Biochemist: Which surface does the binder cover on our target, a bacterial DUF4911 domain-containing protein?

The target sequence is: MIHSPPSTSGNHLECLTRKVFRVDRRDIAYFRFTLESYAGMAMVTTLDPGPALVAVLIAPGCEDTVLEVVEALRQEEGLAIDAEKEIHNINKLL

The starting minibinder, 87 residues long, is: SARLRLHIKIAFRALMAELKKVAGGTKLYKKLEKLAKKIEKSENVADYVSEDLIKLIKKVYKIASPEDQDLIERHFKRLKRLVKRAQ

In silico complex, binder last:
């Protein structure tokens, strides 16, 4: 009979998903506070305040919820938000 | 609804962050902070657009740059719209 203990308690942090959005700079605070109000779901970091690019670091299993919230902000609240099509050189924007 | 009340609080937080950017460290902002604490404890969403709050916002607005005036207006307009939906 072979028994293995659980391997880690930190796997969720290692599996974080990162998405980049272009958000009107005047709406960054509302966008950020909205996503961060869902405890443990996401963190938002401003990558470039000019065009305003923001990165959303998403907890495992939360991607669909984050995308639903973002779409609700766009459709129901009228925020100008575009998902950036895969940024190949994100350091170039910093 | 509970979700709508959450978004009212979020819009209010965004407004207060902008007011702090303009008037942080002043007696005017300390008054705003005290009022905000009372508003956030209130079960009445109309308090988020109370005349007492509006008077203080207008004082900060008068000393704000045009860019900060635009941000204050944008955040307050959103707050008003959300409160109206919740009533």
């Amino acid at each position: 009979m072979i028994h293995s203990p659980p391997s880690t308690s930190g796997n969720h942090l290692e599996c974080l998903t990162r998405k980049v959005f272009r958000v009107d700079r005047r709406d960054i605070a509302y966008f950020r506070f909205t996503l961060e109000s869902y405890a443990g779901m996401a963190m938002v970091t401003t990558l470039d305040p000019g065009p305003a690019l923001v990165a959303v670091l998403i907890a495992p299993g939360c991607e669909d919820t984050v995308l639903e919230v973002v779409e609700a902000l766009r459709q129901e609240e009228g925020l100008a938000i575009d998902a950036e099509k895969e940024i190949h050189n994100i350091n170039k924007l910093l | 609804s509970a979700r709508l009340r959450l978004h009212i609080k979020i819009a209010f937080r965004a407004l207060m962050a902008e007011l702090k950017k303009v008037a942080g460290g002043t007696k005017l902002y300390k008054k705003l902070e005290k009022l905000a604490k009372k508003i956030e404890k209130s079960e009445n969403v109309a308090d988020y657009v109370s005349e007492d709050l509006i008077k203080l916002i207008k004082k900060v607005y008068k000393i704000a740059s045009p860019e900060d005036q635009d941000l204050i207006e944008r955040h307050f307009k959103r707050l008003k719209r959300l409160v109206k939906r919740a009533q």

Structural biologist: A mostly helical patch, with the target's aromatic Tyr30 and Phe33 flanked by Arg25, Arg26 and Asp27 and by the acidic pair Glu76 and Glu77. The binder's first helix covers the aromatic rings, and its fifth meets the charges. All structures and binding effects here are computed, and none is a laboratory measurement. Each candidate is compared with the parent sequence, meaning the best design so far.

Biochemist: What does glutamate in place of the binder's Arg78 do?

Structural biologist: It is expected to hurt badly. Arg78, on the fifth helix, forms a salt bridge with the target's Asp27 and lies against its Tyr30. The candidate has no reliable docked position, plausibly because glutamate sets one negative charge against another.

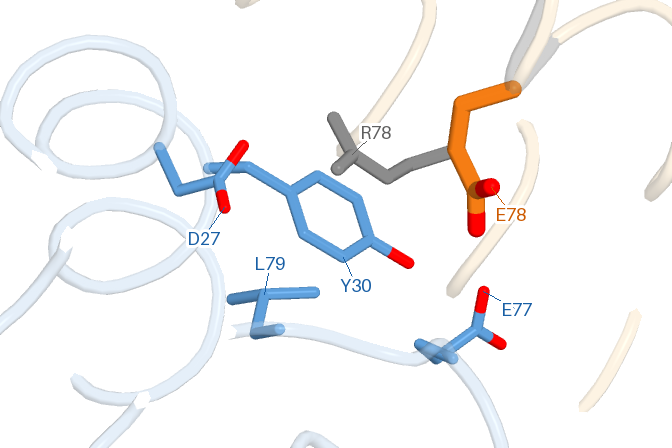
Glutamate (orange) in place of Arg78 (gray), overlaid on the parent pose, with target Asp27 and Tyr30 in blue. The close-ups each come from a single predicted structure, whose polar contacts are dashed; the text follows the consensus of the predictions, so the two can differ.

Biochemist: How about leucine in place of Ile10, serine in place of Asp70 and tyrosine in place of Arg81?

Structural biologist: Predicted binding is sharply reduced. In the parent sequence, Ile10 nestles among the target's Tyr30, Phe33, Thr34 and Ser37, while Asp70 and Arg81 pair with target Arg26 and Glu77, respectively. Both packing and charge pairing could suffer, but no convincing complex emerges and the effects cannot be separated.

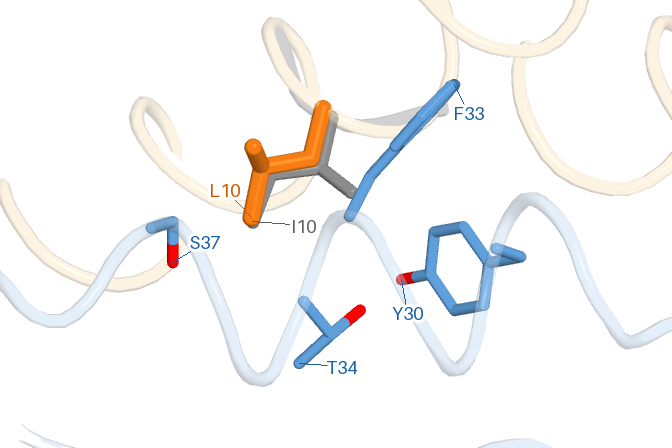
Leucine in place of Ile10, overlaid on the parent pose, with target Tyr30, Phe33, Thr34 and Ser37.

Biochemist: And aspartate in place of Arg74?

Structural biologist: That is computed to be highly unfavorable. Arg74 bridges to the target's Asp27, although it also lies near the target's positive Arg26. The candidate's placement is uncertain, and I suspect repulsion from Asp27 outweighs any attraction to Arg26.

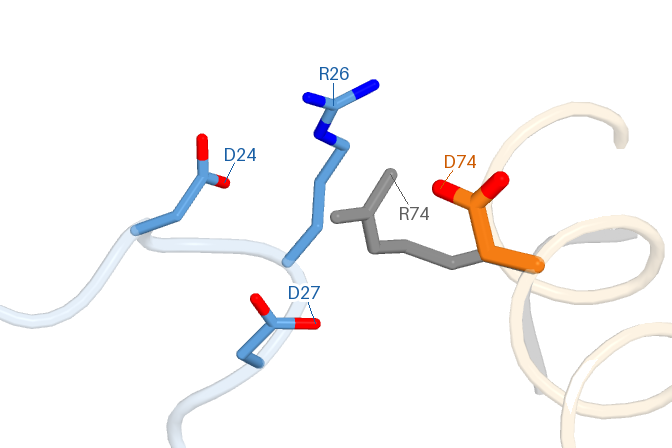
Aspartate in place of Arg74, with target Asp24, Arg26 and Asp27.

Biochemist: What of alanine in place of Arg13, aspartate in place of Glu51 and asparagine in place of His75?

Structural biologist: Together they are predicted to be strongly deleterious. Arg13 rests on the target's Phe33, His75 grazes its Arg26 and Ala29, and Glu51 has no lasting target contact. The candidate does not dock reliably, and these contacts single out no cause.

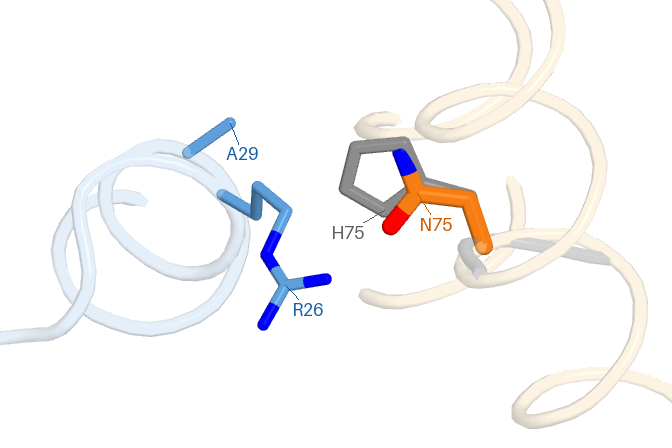
Asparagine in place of His75, overlaid on the parent pose, with target Arg26 and Ala29.

Biochemist: How does lysine in place of Ala14 fare?

Structural biologist: It is expected to hurt a great deal. Ala14, on the first helix, fits its methyl group against the target's Tyr30 and Phe33. A long, charged side chain probably finds no room there, which would explain the lack of a dependable bound structure.

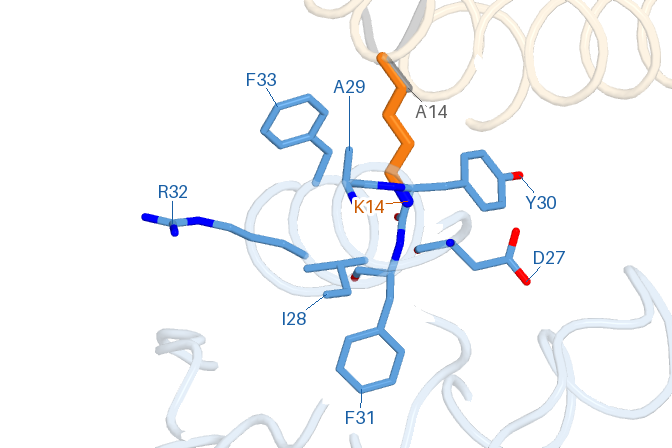
Lysine in place of Ala14, overlaid on the parent pose, with target Ala29, Tyr30 and Phe33.

Biochemist: And glycine in place of Asp70?

Structural biologist: Predicted binding is essentially unchanged. The salt bridge to the target's Arg26 disappears and glycine makes no steady contact, so that pair seems to contribute little. The starting design remains the parent sequence.

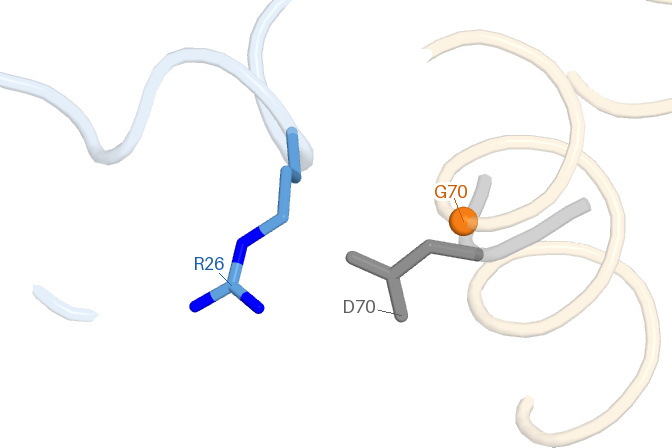
Glycine in place of Asp70, with target Arg26.

Biochemist: What happens with glutamine in place of His7?

Structural biologist: It is expected to help, and this candidate becomes the parent sequence. His7, on the first helix, hydrogen-bonds to the target's Tyr30, whereas glutamine bonds to its Glu77, a natural partner for an amide donor. The binder's Arg3 also gains a salt bridge with target Glu76, and its Ala14 meets target Ala29, suggesting a better seated helix.

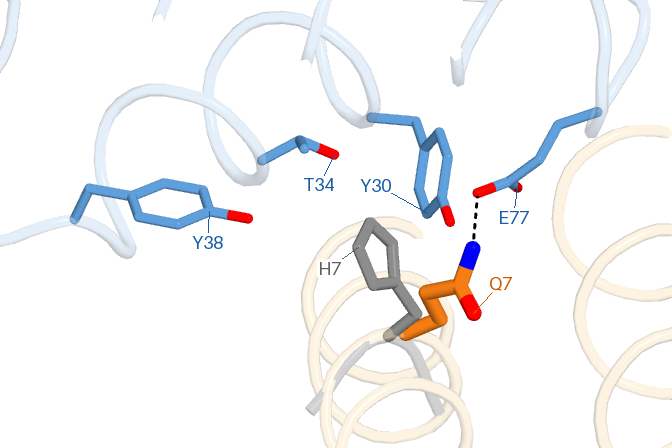
Glutamine in place of His7, with target Tyr30, Thr34, Tyr38 and Glu77.

Biochemist: What about valine in place of Gln7, lysine in place of Arg74 and tryptophan in place of His75?

Structural biologist: The set is computed to be very unfavorable. Valine cannot keep the hydrogen bond to target Glu77, lysine may not reproduce the bridges Arg74 now makes to target Asp24 and Asp27, and tryptophan may crowd target Arg26 and Ala29. Without a trustworthy complex, these remain guesses.

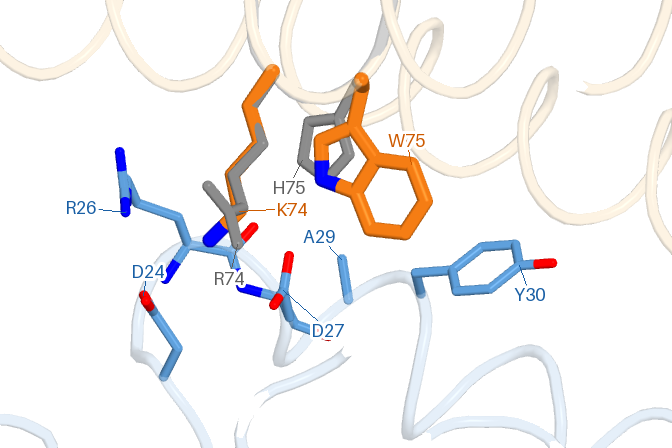
Lysine in place of Arg74 and tryptophan in place of His75, overlaid on the parent pose, with target Asp24, Arg26, Asp27 and Ala29.

Biochemist: And serine in place of Leu82?

Structural biologist: Predicted binding is greatly reduced. Leu82 only brushes the target's Tyr30 and Glu77. Serine holds no steady contact, while the binder's Arg85 gains a bridge to that glutamate. The contacts do not explain so large a loss; perhaps a longer side chain supports the fifth helix.

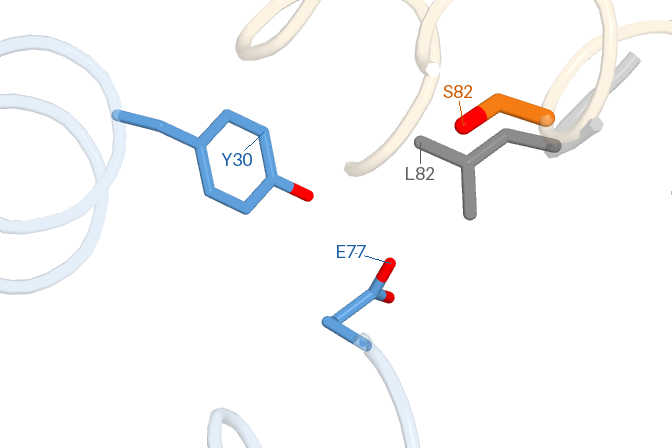
Serine in place of Leu82, with target Tyr30 and Glu77.

Biochemist: How about glutamate in place of Lys31, alanine in place of Val60 and histidine in place of Arg74?

Structural biologist: This candidate is predicted to be beneficial, and all three replacements enter the parent sequence. Binder positions 31 and 60 have no stable target contact before or after. His74 trades arginine's salt bridges for a hydrogen bond to target Asp27 and still leans on target Arg26, while the binder's Gln7 settles against target Glu77. A mostly uncharged histidine may ease repulsion from Arg26, but no single replacement can take the credit.

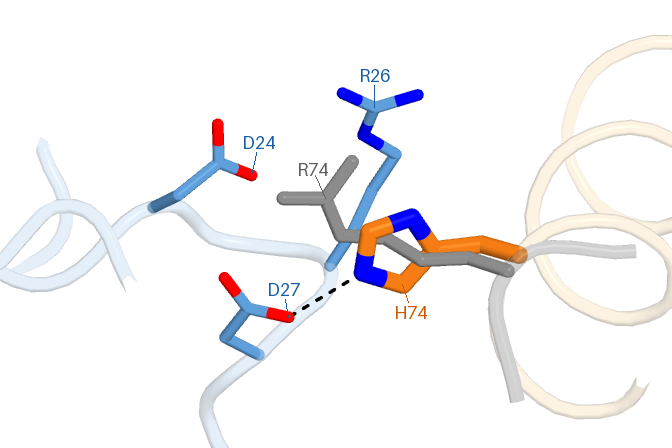
Histidine in place of Arg74, with target Asp24, Arg26 and Asp27.

Biochemist: What follows from methionine in place of Ala14, arginine in place of Glu67 and glutamate in place of His74?

Structural biologist: They are expected to hurt severely, and no clear binding arrangement emerges. Methionine may overfill the space beside target Ala29 and Phe33, arginine reverses the charge that pairs with target Arg25, and glutamate may repel target Asp27. Any of these could contribute.

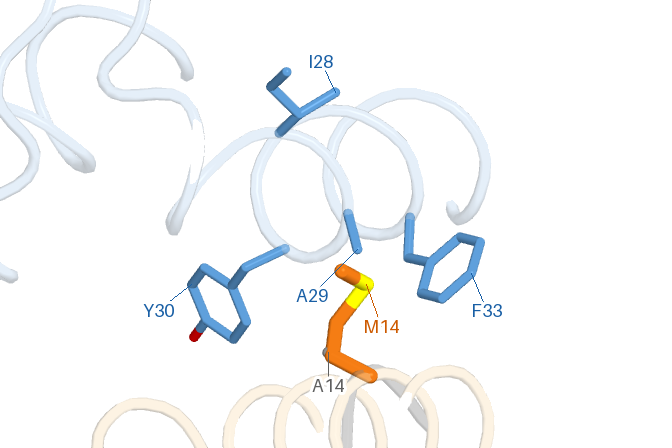
Methionine in place of Ala14, overlaid on the parent pose, with target Ala29, Tyr30 and Phe33.

Biochemist: And glutamate in place of Ala17?

Structural biologist: That is predicted to be neutral, and is not kept. Both side chains lie against the target's Phe33, so this first-helix site may let a charged tip point toward water.

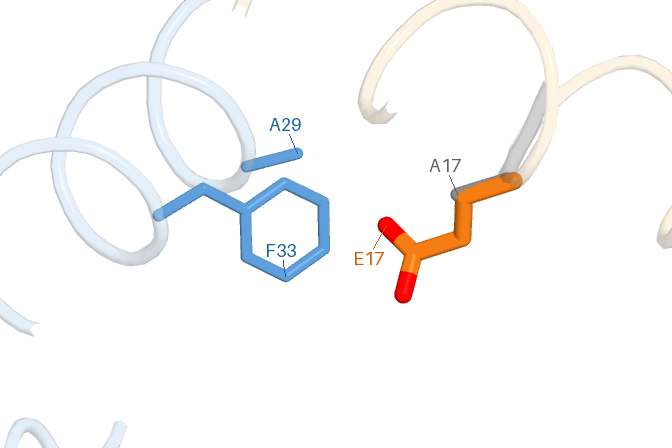
Glutamate in place of Ala17, with target Ala29 and Phe33.

Biochemist: What does isoleucine in place of Leu71 do?

Structural biologist: Predicted binding is about unchanged, so leucine stays. Either isomer rests against the target's Arg26. The binder's His74 gains packing with target Asp27 and its His75 bonds to the Arg26 backbone, but its Gln7 loses packing with target Glu77, perhaps an even trade.

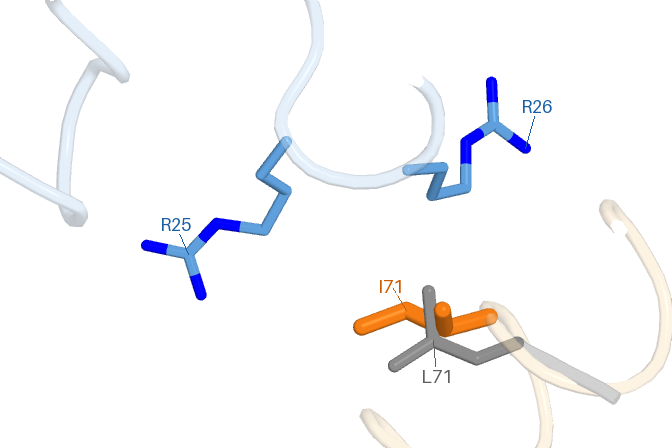
Isoleucine in place of Leu71, with target Arg25 and Arg26.

Biochemist: And leucine in place of Arg78?

Structural biologist: It is computed to be unfavorable. Leucine preserves the contact with the target's Tyr30 but loses the bridge to its Asp27, and the binder's Gln7 packs less against target Glu77. Nonpolar contact alone apparently cannot stand in for the positive charge.

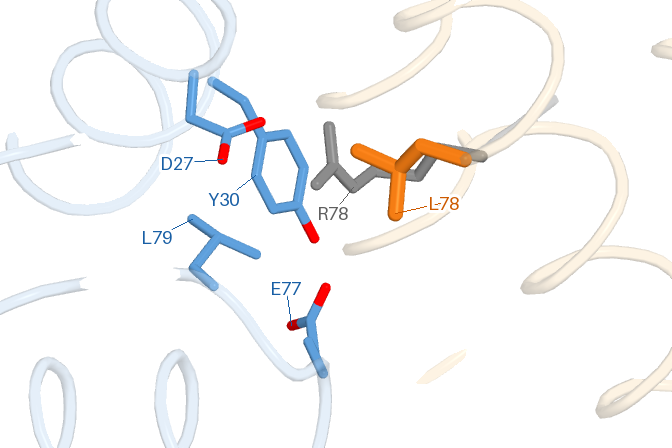
Leucine in place of Arg78, with target Asp27 and Tyr30.

Biochemist: How does histidine in place of Arg13 fare?

Structural biologist: Predicted binding is reduced. Both residues sit against the target's Phe33, so the contacts leave the difference unexplained.

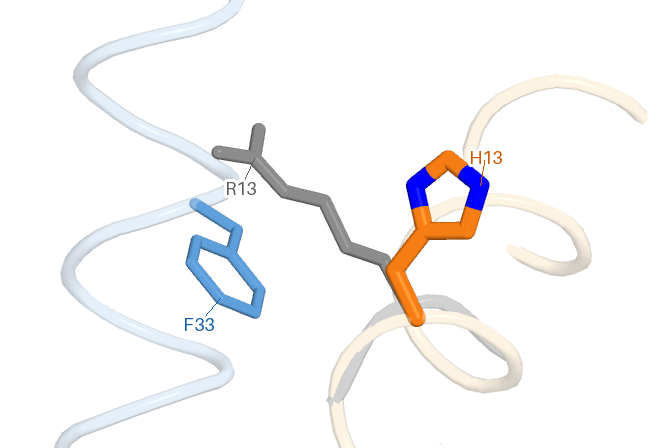
Histidine in place of Arg13, with target Phe33.

Biochemist: What about lysine in place of Leu82?

Structural biologist: The replacement is predicted to be neutral, and is not carried forward. Where leucine skims the target's Tyr30, lysine lies along the ring and bridges to target Glu77. The cost of stripping water from those charges may cancel the gain.

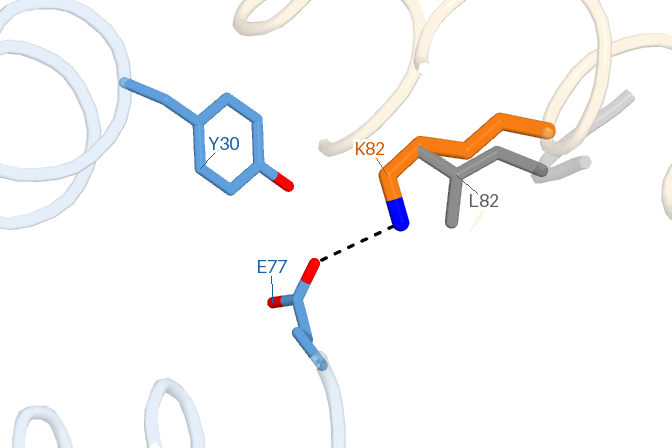
Lysine in place of Leu82, with target Tyr30 and Glu77.

Biochemist: And alanine in place of Arg13, histidine in place of Leu53 and isoleucine in place of Leu71?

Structural biologist: They are expected to make little difference, and the parent sequence stands. Ala13 still reaches target Phe33, binder position 53 stays off the interface, and Ile71 only grazes target Arg25 and Arg26. The binder's His74, His75 and Gln7 shift contacts as they do with isoleucine alone. Arginine therefore seems dispensable at position 13, at least in this combination.

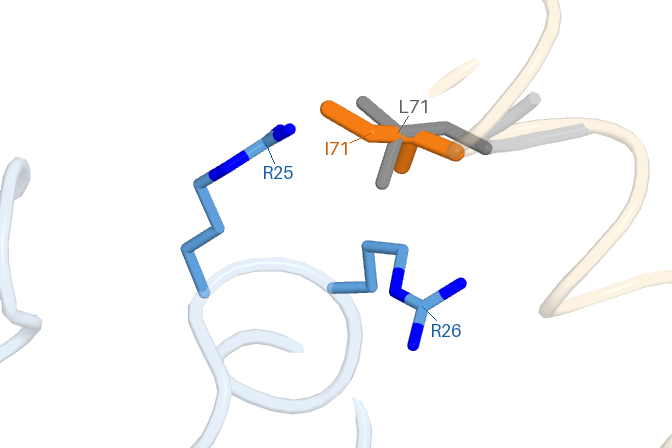
Isoleucine in place of Leu71, with target Arg25 and Arg26.

Biochemist: What of glutamine in place of Leu4, lysine in place of Ala46 and serine in place of Lys55?

Structural biologist: Predicted binding is effectively unchanged, and none is kept. That fits positions with no persistent target contact before or after, although the binder's Gln7 does lose its packing against target Glu77.

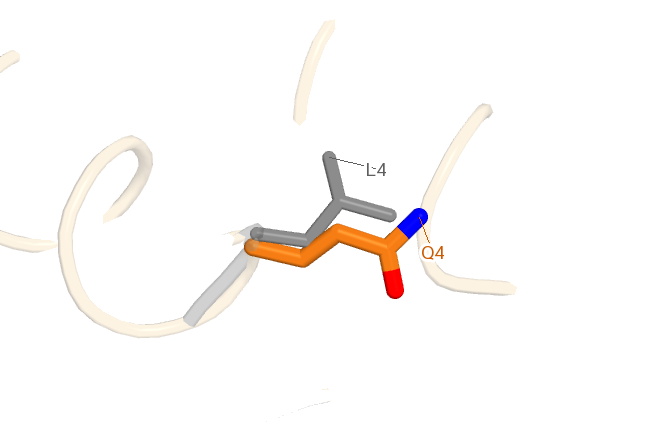
Glutamine in place of Leu4, with no target residue near enough to draw.

Biochemist: How about histidine in place of Gln7, asparagine in place of Asp70 and lysine in place of Arg78?

Structural biologist: That combination is predicted to be strongly deleterious. His7 bonds to target Tyr30 instead of Glu77, and Asn70 keeps only a glancing contact with target Arg26. Lys78 retains arginine's contacts with target Asp27 and Tyr30. Undoing the favorable glutamine probably contributes, but the effects are not separated.

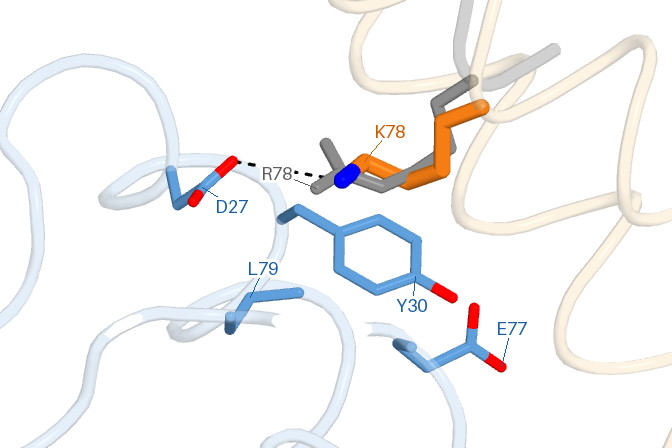
Lysine in place of Arg78, with target Asp27 and Tyr30.

Biochemist: Which design is best overall?

Structural biologist: The one with glutamine in place of His7, glutamate in place of Lys31, alanine in place of Val60 and histidine in place of Arg74. Its predicted binding is greatly improved over the start.

Its sequence is: SARLRLQIKIAFRALMAELKKVAGGTKLYKELEKLAKKIEKSENVADYVSEDLIKLIKKAYKIASPEDQDLIEHHFKRLKRLVKRAQ

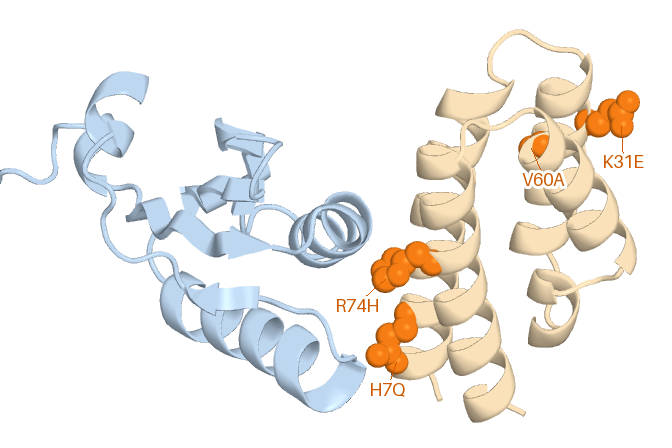
The whole final complex, with the target pale blue, the binder pale orange and side chains that differ from the start as orange spheres.

Biochemist: So what does this target want from a binder?

Structural biologist: On the binder's first helix, the predictions favor glutamine at 7, donating a hydrogen bond to target Glu77, with Arg3 pairing with target Glu76. The binder's Ile10, Ala11 and a small Ala14 give nonpolar cover to the target's Tyr30 and Phe33. On the fifth helix, they favor arginine at 78, which serves both target Asp27 and Tyr30. Histidine at 74 suits the target's adjacent Arg26 and Asp27, though its support comes from a combined replacement. The binder's Glu67 and Leu71 complete that edge, while its positions 17 and 70 look more tolerant.

The predictions argue against acids at binder positions 74 and 78, leucine at 78, lysine at 14, histidine at 13 and serine at 82. An added salt bridge does not by itself mean better predicted binding.